# Substitutions in a minibinder against a putative pyridoxamine 5'-phosphate oxidase domain

Target sequence: MDNTAAISYLSDRECFDRLAEQELGRLVTSVGGVLDIFPVNYTLDDDTIVFRTAEGSKLTELSINDEVLFEVDDYTATDAWSVVVRGRAHRLESSDEVRAADDLPLKPWIPTLKYNYVRITPDSVSGRDFRRGDEPDRYGIQQY

Starting 75-residue minibinder: MRELTEEEWREIDRLADRLLERYGPKGVRIYYEDPDAAERFDPRDAIRALILAKVMLTPGDFREKLAEFERRFAS

Folding the sequences together gives this model.
Amino acid sequence: MDNTAAISYLSDRECFDRLAEQELGRLVTSVGGVLDIFPVNYTLDDDTIVFRTAEGSKLTELSINDEVLFEVDDYTATDAWSVVVRGRAHRLESSDEVRAADDLPLKPWIPTLKYNYVRITPDSVSGRDFRRGDEPDRYGIQQY
Amino acid sequence: MRELTEEEWREIDRLADRLLERYGPKGVRIYYEDPDAAERFDPRDAIRALILAKVMLTPGDFREKLAEFERRFAS
């Protein structure tokens, strides 16, 4: 295959390897046909996804419908990949769960907000990887 | 059902591009709890993730779901 937009599908292990390399993802919730999207800083804990969130509409939506989509991607001029996780989200409630989550390597949190830990347990994971051809306009030539 | 075909991926990408071009990020709701996360948020990626969620989290035919998404996004 030449270097134009060829798509390869990732194995489950490759998907989790890619998730482990990133710290920012997009959580999508669905309630009554209304979709909401939340950028979250996350980490993997084994093969689950953990993030912190403040109280608010995000937790309310998850209590109504725990089925979520979580997506992470990365793009360069020549390569791109995307991993999509479909799974179920739940708030960590026991003191043992919260204490274990406190040890996870999550990005610093805003200290003035109350927060909760949320864990996404994947039901399925799928990913694609592709090479993009040369795209000079992406880095449009200027005096940099 | 679970794995989208190459054609379906292209249809999703084309729809996201078209919606962003025509309407901007209308219909995207963004909750900023972390300034670093919010600054990395790309409206095109957001629209694509919403389309994926419509396809993967709601029942129905793929083309019907794309059509429904487009109608709601435009309204």

The target was a protein containing a putative pyridoxamine 5'-phosphate oxidase domain. The site lay mostly on its strands, where nonpolar V28, L35, I37, P39, L69 and V84 were accompanied by charged R26, D36, E71, D73 and R128. The starting binder met this surface with its first three helices and adjoining loops. All structures and binding effects described here were computed, not measured.

1. Against the starting design, I30V with F69D likely lost on binding. Binder loop residue I30 had rested on target P39, while F69 in helix 4 had no lasting target contact. The candidate could not be placed reliably on the target. A shorter side chain at 30 or a new charge in helix 4 may have been responsible.

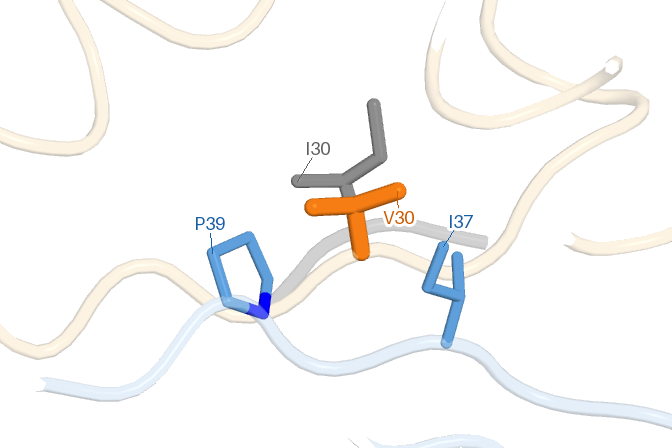
Binder I30V near target I37 and P39, with the old side chain gray, the new one orange and target residues blue. These views use one predicted model apiece and draw its polar contacts as dashes; the text counts only contacts that most of the models share.

2. Introducing T5V and W9E was predicted to leave binding about unchanged. In binder helix 1, W9 had packed against target R128, and E9 formed a salt bridge with it instead, perhaps an even exchange. Binder loop position 5 gave up only a glancing touch of target Y9. Neither substitution was kept.

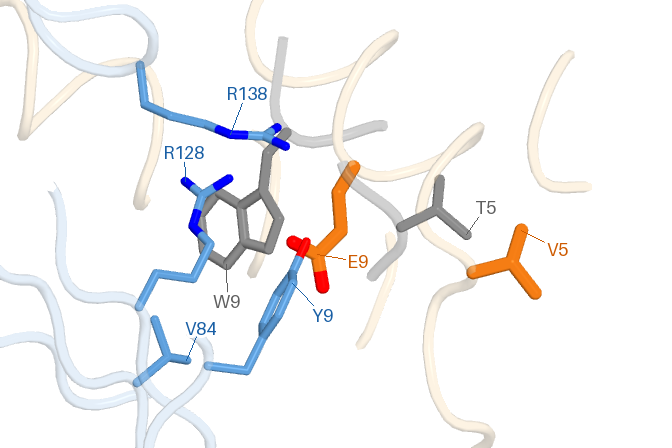
Binder W9E and T5V with target Y9, V84, R128 and R138.

3. After D13Q, R48N and M56W, predicted affinity was far lower. Binder D13 in helix 1 had paired with target R128. In helix 3, R48 had bridged target E71 and D73, and M56 had lain against target L69 and V84. No dependable bound model emerged, so lost charge pairing and crowding by tryptophan remained only possible explanations.

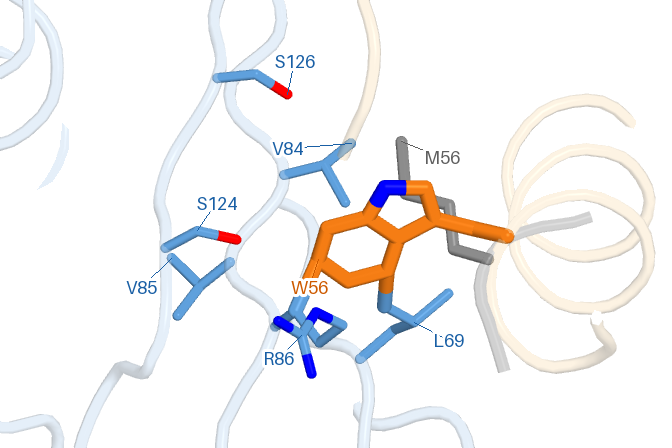
Binder M56W with target L69, V84 and R86.

4. Against the running best, V28A with I30F likely lost on binding. These binder loop residues had grazed target I37 and packed against target P39, respectively, and their new placement was uncertain. Both a smaller and a larger residue at 30 had now accompanied a loss, suggesting that isoleucine fitted well, although neither was tested alone.

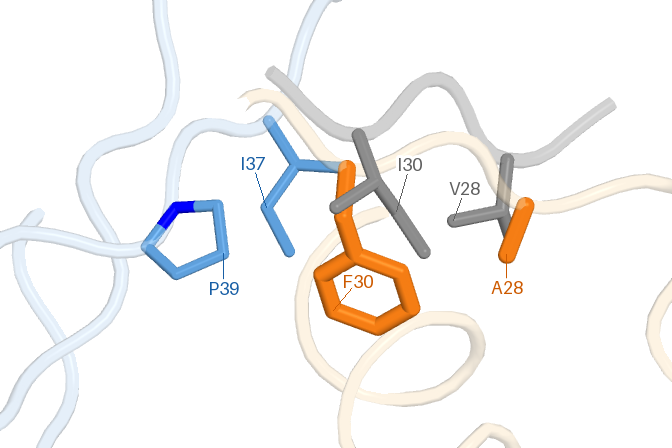
Binder I30F and V28A with target I37 and P39.

5. Introducing E6K, D45Y and R48G was expected to lower binding. Binder E6 in helix 1 had contacted target I7 and Y9, and D45 in helix 3 had leaned on target R26. The new complex was too uncertain to interpret, but glycine could not reproduce the salt bridges from binder R48 to target E71 and D73, a plausible cost.

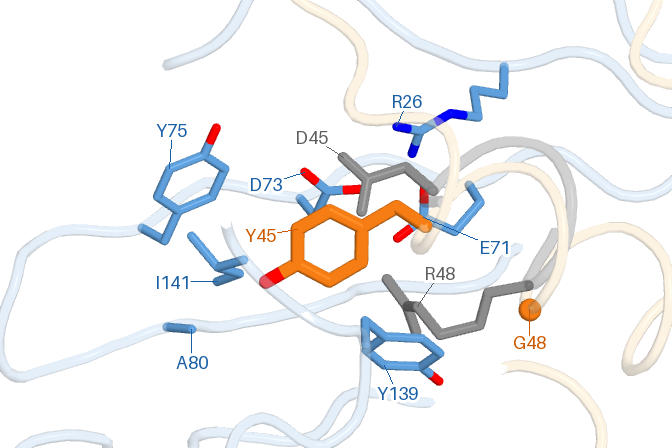
Binder D45Y and R48G with target R26, E71, D73 and Y75.

6. After F41M and D45G, predicted affinity was far higher. In the binder loop before helix 3, flexible M41 retained phenylalanine's contacts with target R26, I37 and P39. G45 removed a negative charge beside target D73, and binder D42 gained a backbone hydrogen bond to target R26. Less repulsion and a better fit may both have helped, and the pair became part of the running best.

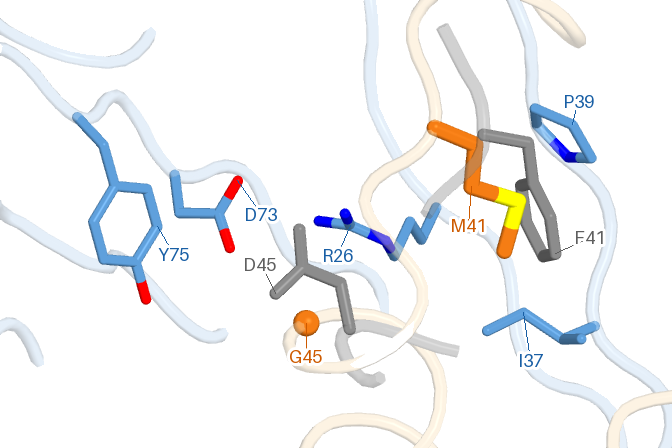
Binder F41M and D45G with target R26, I37, P39 and D73.

7. Against the running best, E6D with R10S likely tied on binding. In binder helix 1, the shorter D6 hydrogen-bonded to and packed against target Y9, which E6 had only brushed, while position 10 stayed unengaged. The added contacts brought no evident benefit, and the candidate was set aside.

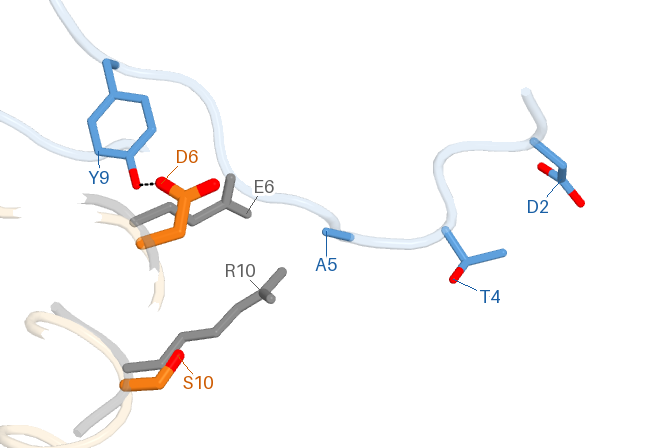
Binder E6D and R10S with target D2, T4, A5 and Y9.

8. Introducing A53Q was predicted to lower binding sharply. Binder A53 in helix 3 had tucked its methyl group against target V28, L35 and L69. The candidate had no reliable bound arrangement, probably because glutamine was too large and polar for that snug hydrophobic patch.

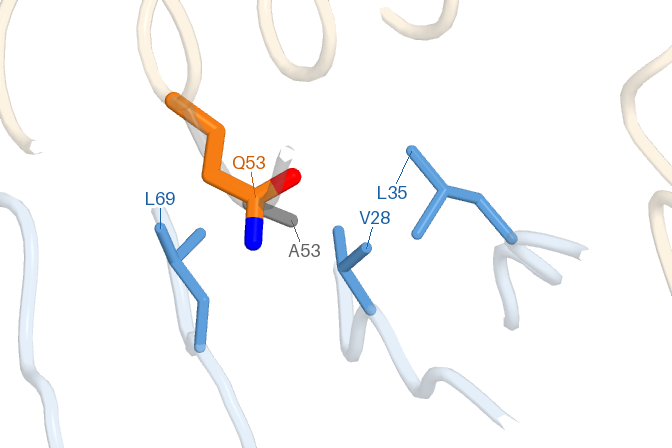
Binder A53Q with target V28, L35 and L69.

9. After M1K, modelled affinity was higher. The binder's first residue left target R86 to lie against target S124 and hydrogen-bond to the backbone of V125. Elsewhere, binder Y32 and L52 gained packing against target P39 and L69, respectively, though binder R29 lost its salt bridge to target D36 and binder D42 its hydrogen bond to target R26. Lysine may have suited its polar surroundings, and it was carried forward.

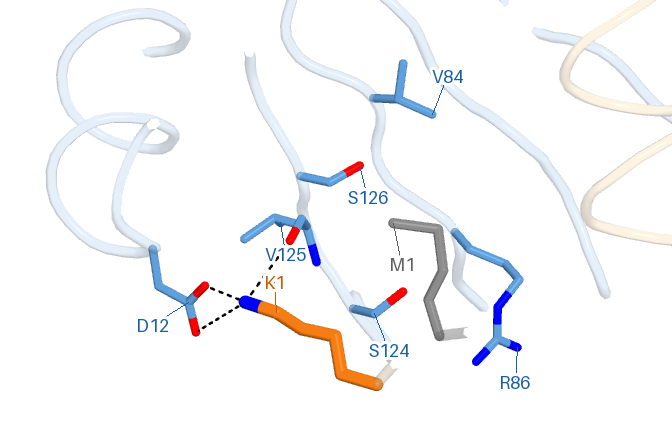
Binder M1K with target R86, S124 and V125.

10. Against the running best, M41I likely lost heavily on binding. Isoleucine in this binder loop still met target R26 and P39 but no longer reached I37, as methionine and phenylalanine both had. Isoleucine branches next to the backbone, so the result suggested that shape and reach mattered beyond simple hydrophobicity.

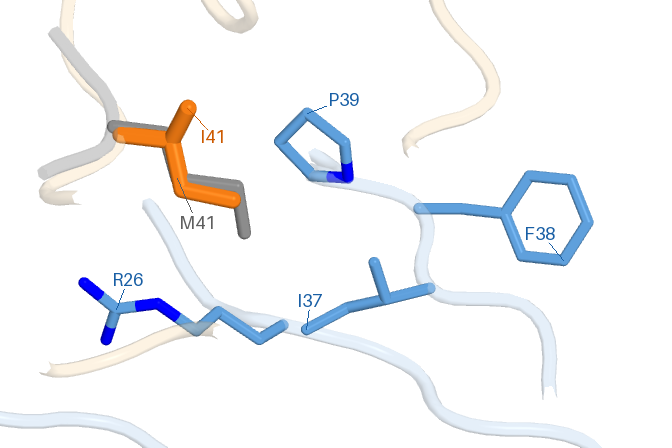
Binder M41I with target R26, I37, F38 and P39.

11. Introducing D13L, R40K and R44M was expected to weaken binding. Leucine at binder position 13 gave up the salt bridge to target R128. K40 in helix 2 stayed against target L24, and position 44 in helix 3 had no stable contact before or after. The missing bridge was a possible cause, but its effect was not isolated.

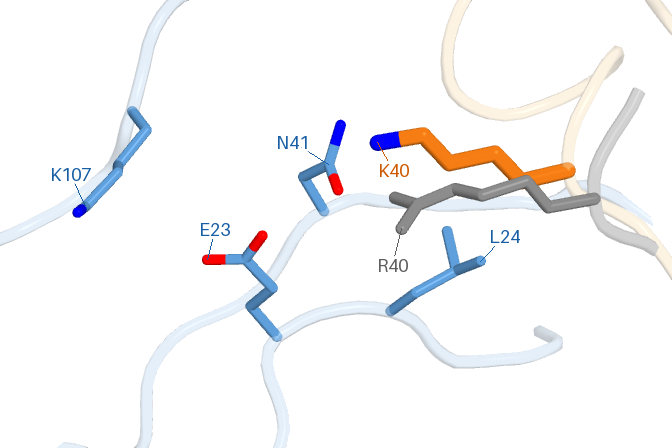
Binder R40K with target E23, L24, N41 and K107.

12. After W9Y, Y31K and Y32S, computed affinity was higher. Binder loop residue K31 preserved tyrosine's packing against target D36 and F38 and its backbone hydrogen bond with I37, while adding a salt bridge to D36. The smaller binder residues Y9 and S32 still met target R128 and P39, respectively. The new charge pair was a plausible contributor, though the substitutions were only tested together. All three entered the running best.

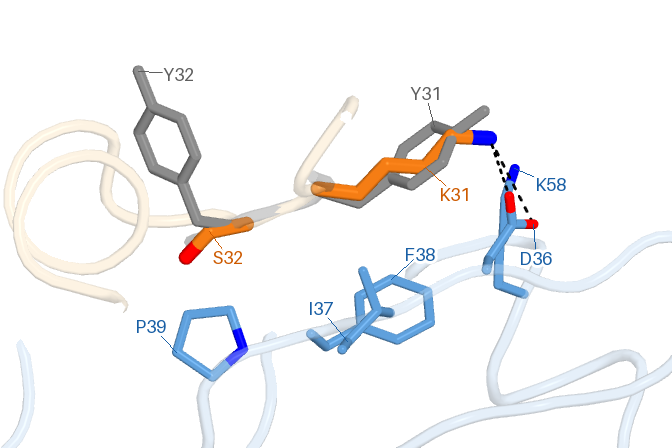
Binder Y31K and Y32S with target D36, I37, F38 and P39.

13. Against the running best, S32N, A46M and R48K together likely lost on binding. In binder helix 3, M46 gained packing against target R26, I37 and P39, but K48 failed to hold target E71 and D73. In the loop, binder N32 left target P39, and E33 lost its hydrogen bonds to target T53 and A54. Positive charge alone seemed unable to replace arginine's broad, forked end group, although the loop changes could also have mattered.

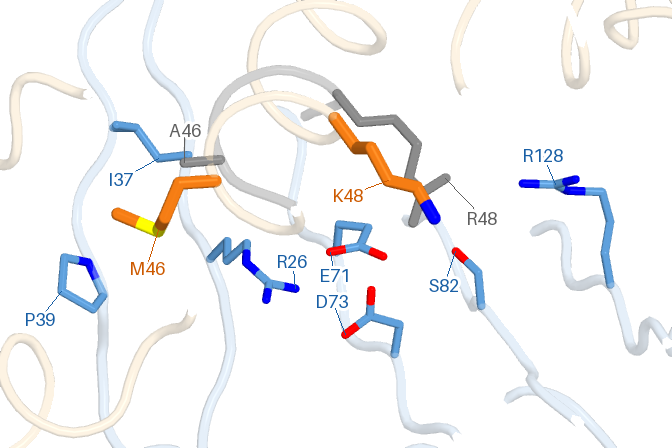
Binder R48K and A46M with target R26, I37, P39, E71 and D73.

14. Introducing D61P was predicted to leave binding intact. Neither residue at this binder loop position made sustained contact with the target, which probably explained why a rigid proline was tolerated. The running best kept D61.

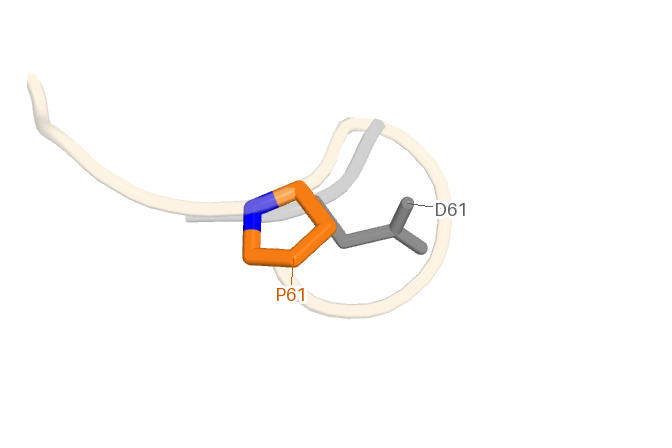
Binder D61P, with no target residue close enough to be drawn.

15. After R10E, D42L and R48V, predicted affinity was lower. Binder loop residue L42 gained a backbone hydrogen bond to target R26 and packing against Y75, while binder position 10 lost faint contact with target A5 and I7. V48 forfeited the salt bridges to target E71 and D73, which may have outweighed the gains.

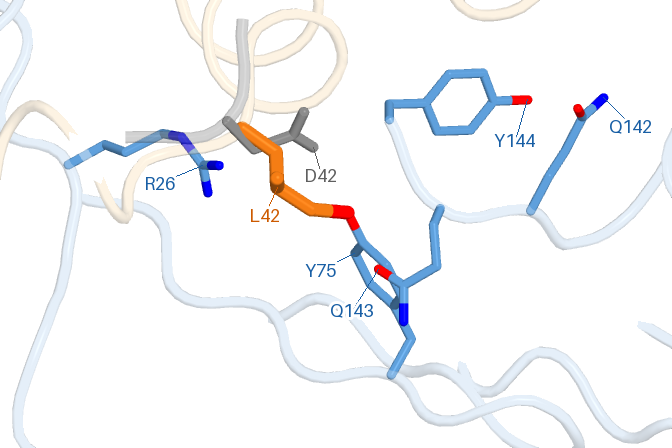
Binder D42L with target R26, Y75 and Y144.

16. Against the running best, T5W, D13W and A53W together likely lost on binding by a wide margin. Binder W5 only skimmed target Y9 and R128, and position 13, by now disengaged, remained so. W53 kept alanine's partners and added target S30, but its helix 3 neighbours M56 and L57 lost target L69 and V68, respectively. As with A53Q, excess bulk may have kept the helix from seating properly.

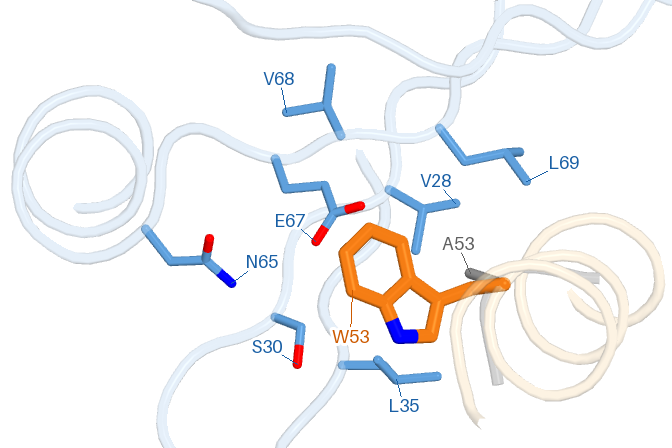
Binder A53W with target V28, S30, L35, V68 and L69.

17. Introducing D13E, E33Q and D42T was predicted to lower binding. Binder E13 restored a salt bridge to target R128, and T42 reached target Y144 where aspartate had only grazed R26. However, binder loop residue Q33 merely packed against target T53 and S57, whereas E33 had hydrogen-bonded to T53 and the A54 backbone. The charged carboxylate may have been the better hydrogen-bond acceptor there.

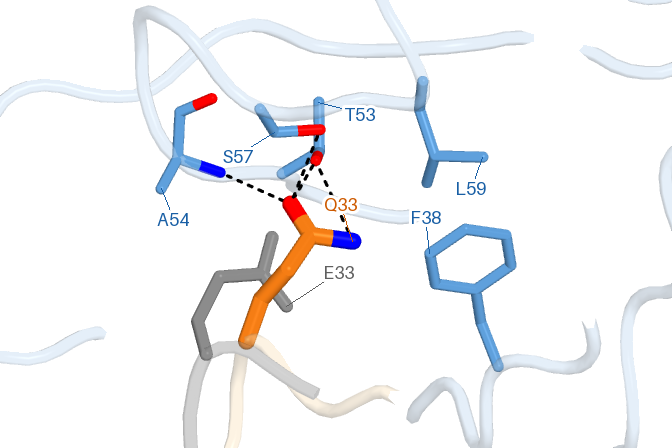
Binder E33Q with target T53, A54 and S57.

The overall best was candidate 12, which carried M1K, W9Y, Y31K, Y32S, F41M and D45G and was predicted to bind far better than the starting design.

Final sequence: KRELTEEEYREIDRLADRLLERYGPKGVRIKSEDPDAAERMDPRGAIRALILAKVMLTPGDFREKLAEFERRFAS

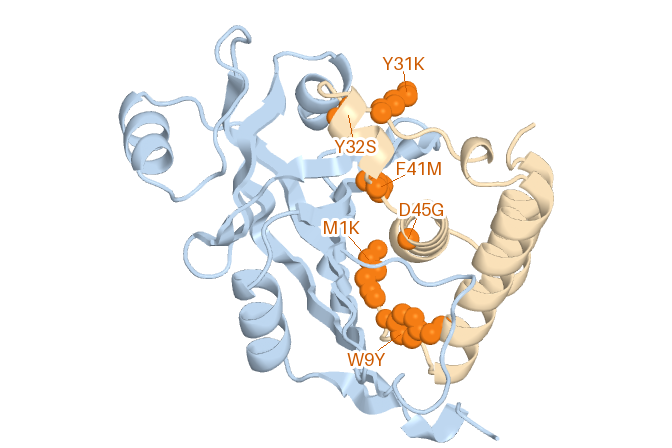
The whole final complex, with the target pale blue, the binder pale orange and side chains that differ from the start as orange spheres.

The predictions favored a binder whose helix 3 lay close against the target's hydrophobic strands, with a small alanine at 53 surrounded by nonpolar L50, L52, M56 and L57. They favored arginine at binder position 48, facing target E71 and D73: every candidate that replaced it fared worse, though always alongside other substitutions. The largest predicted gain paired methionine at 41, reaching target R26, I37 and P39, with glycine in place of an acid at 45.

The models also preferred lysine at binder position 1, although its contacts did not persist in the final complex. With less direct support, they favored lysine at 31 opposite target D36, glutamate at 33 beside target T53 and A54, and isoleucine at 30. They argued against bulk at 53, isoleucine at 41, and trading the polar contacts of binder E33 or R48 for extra packing elsewhere.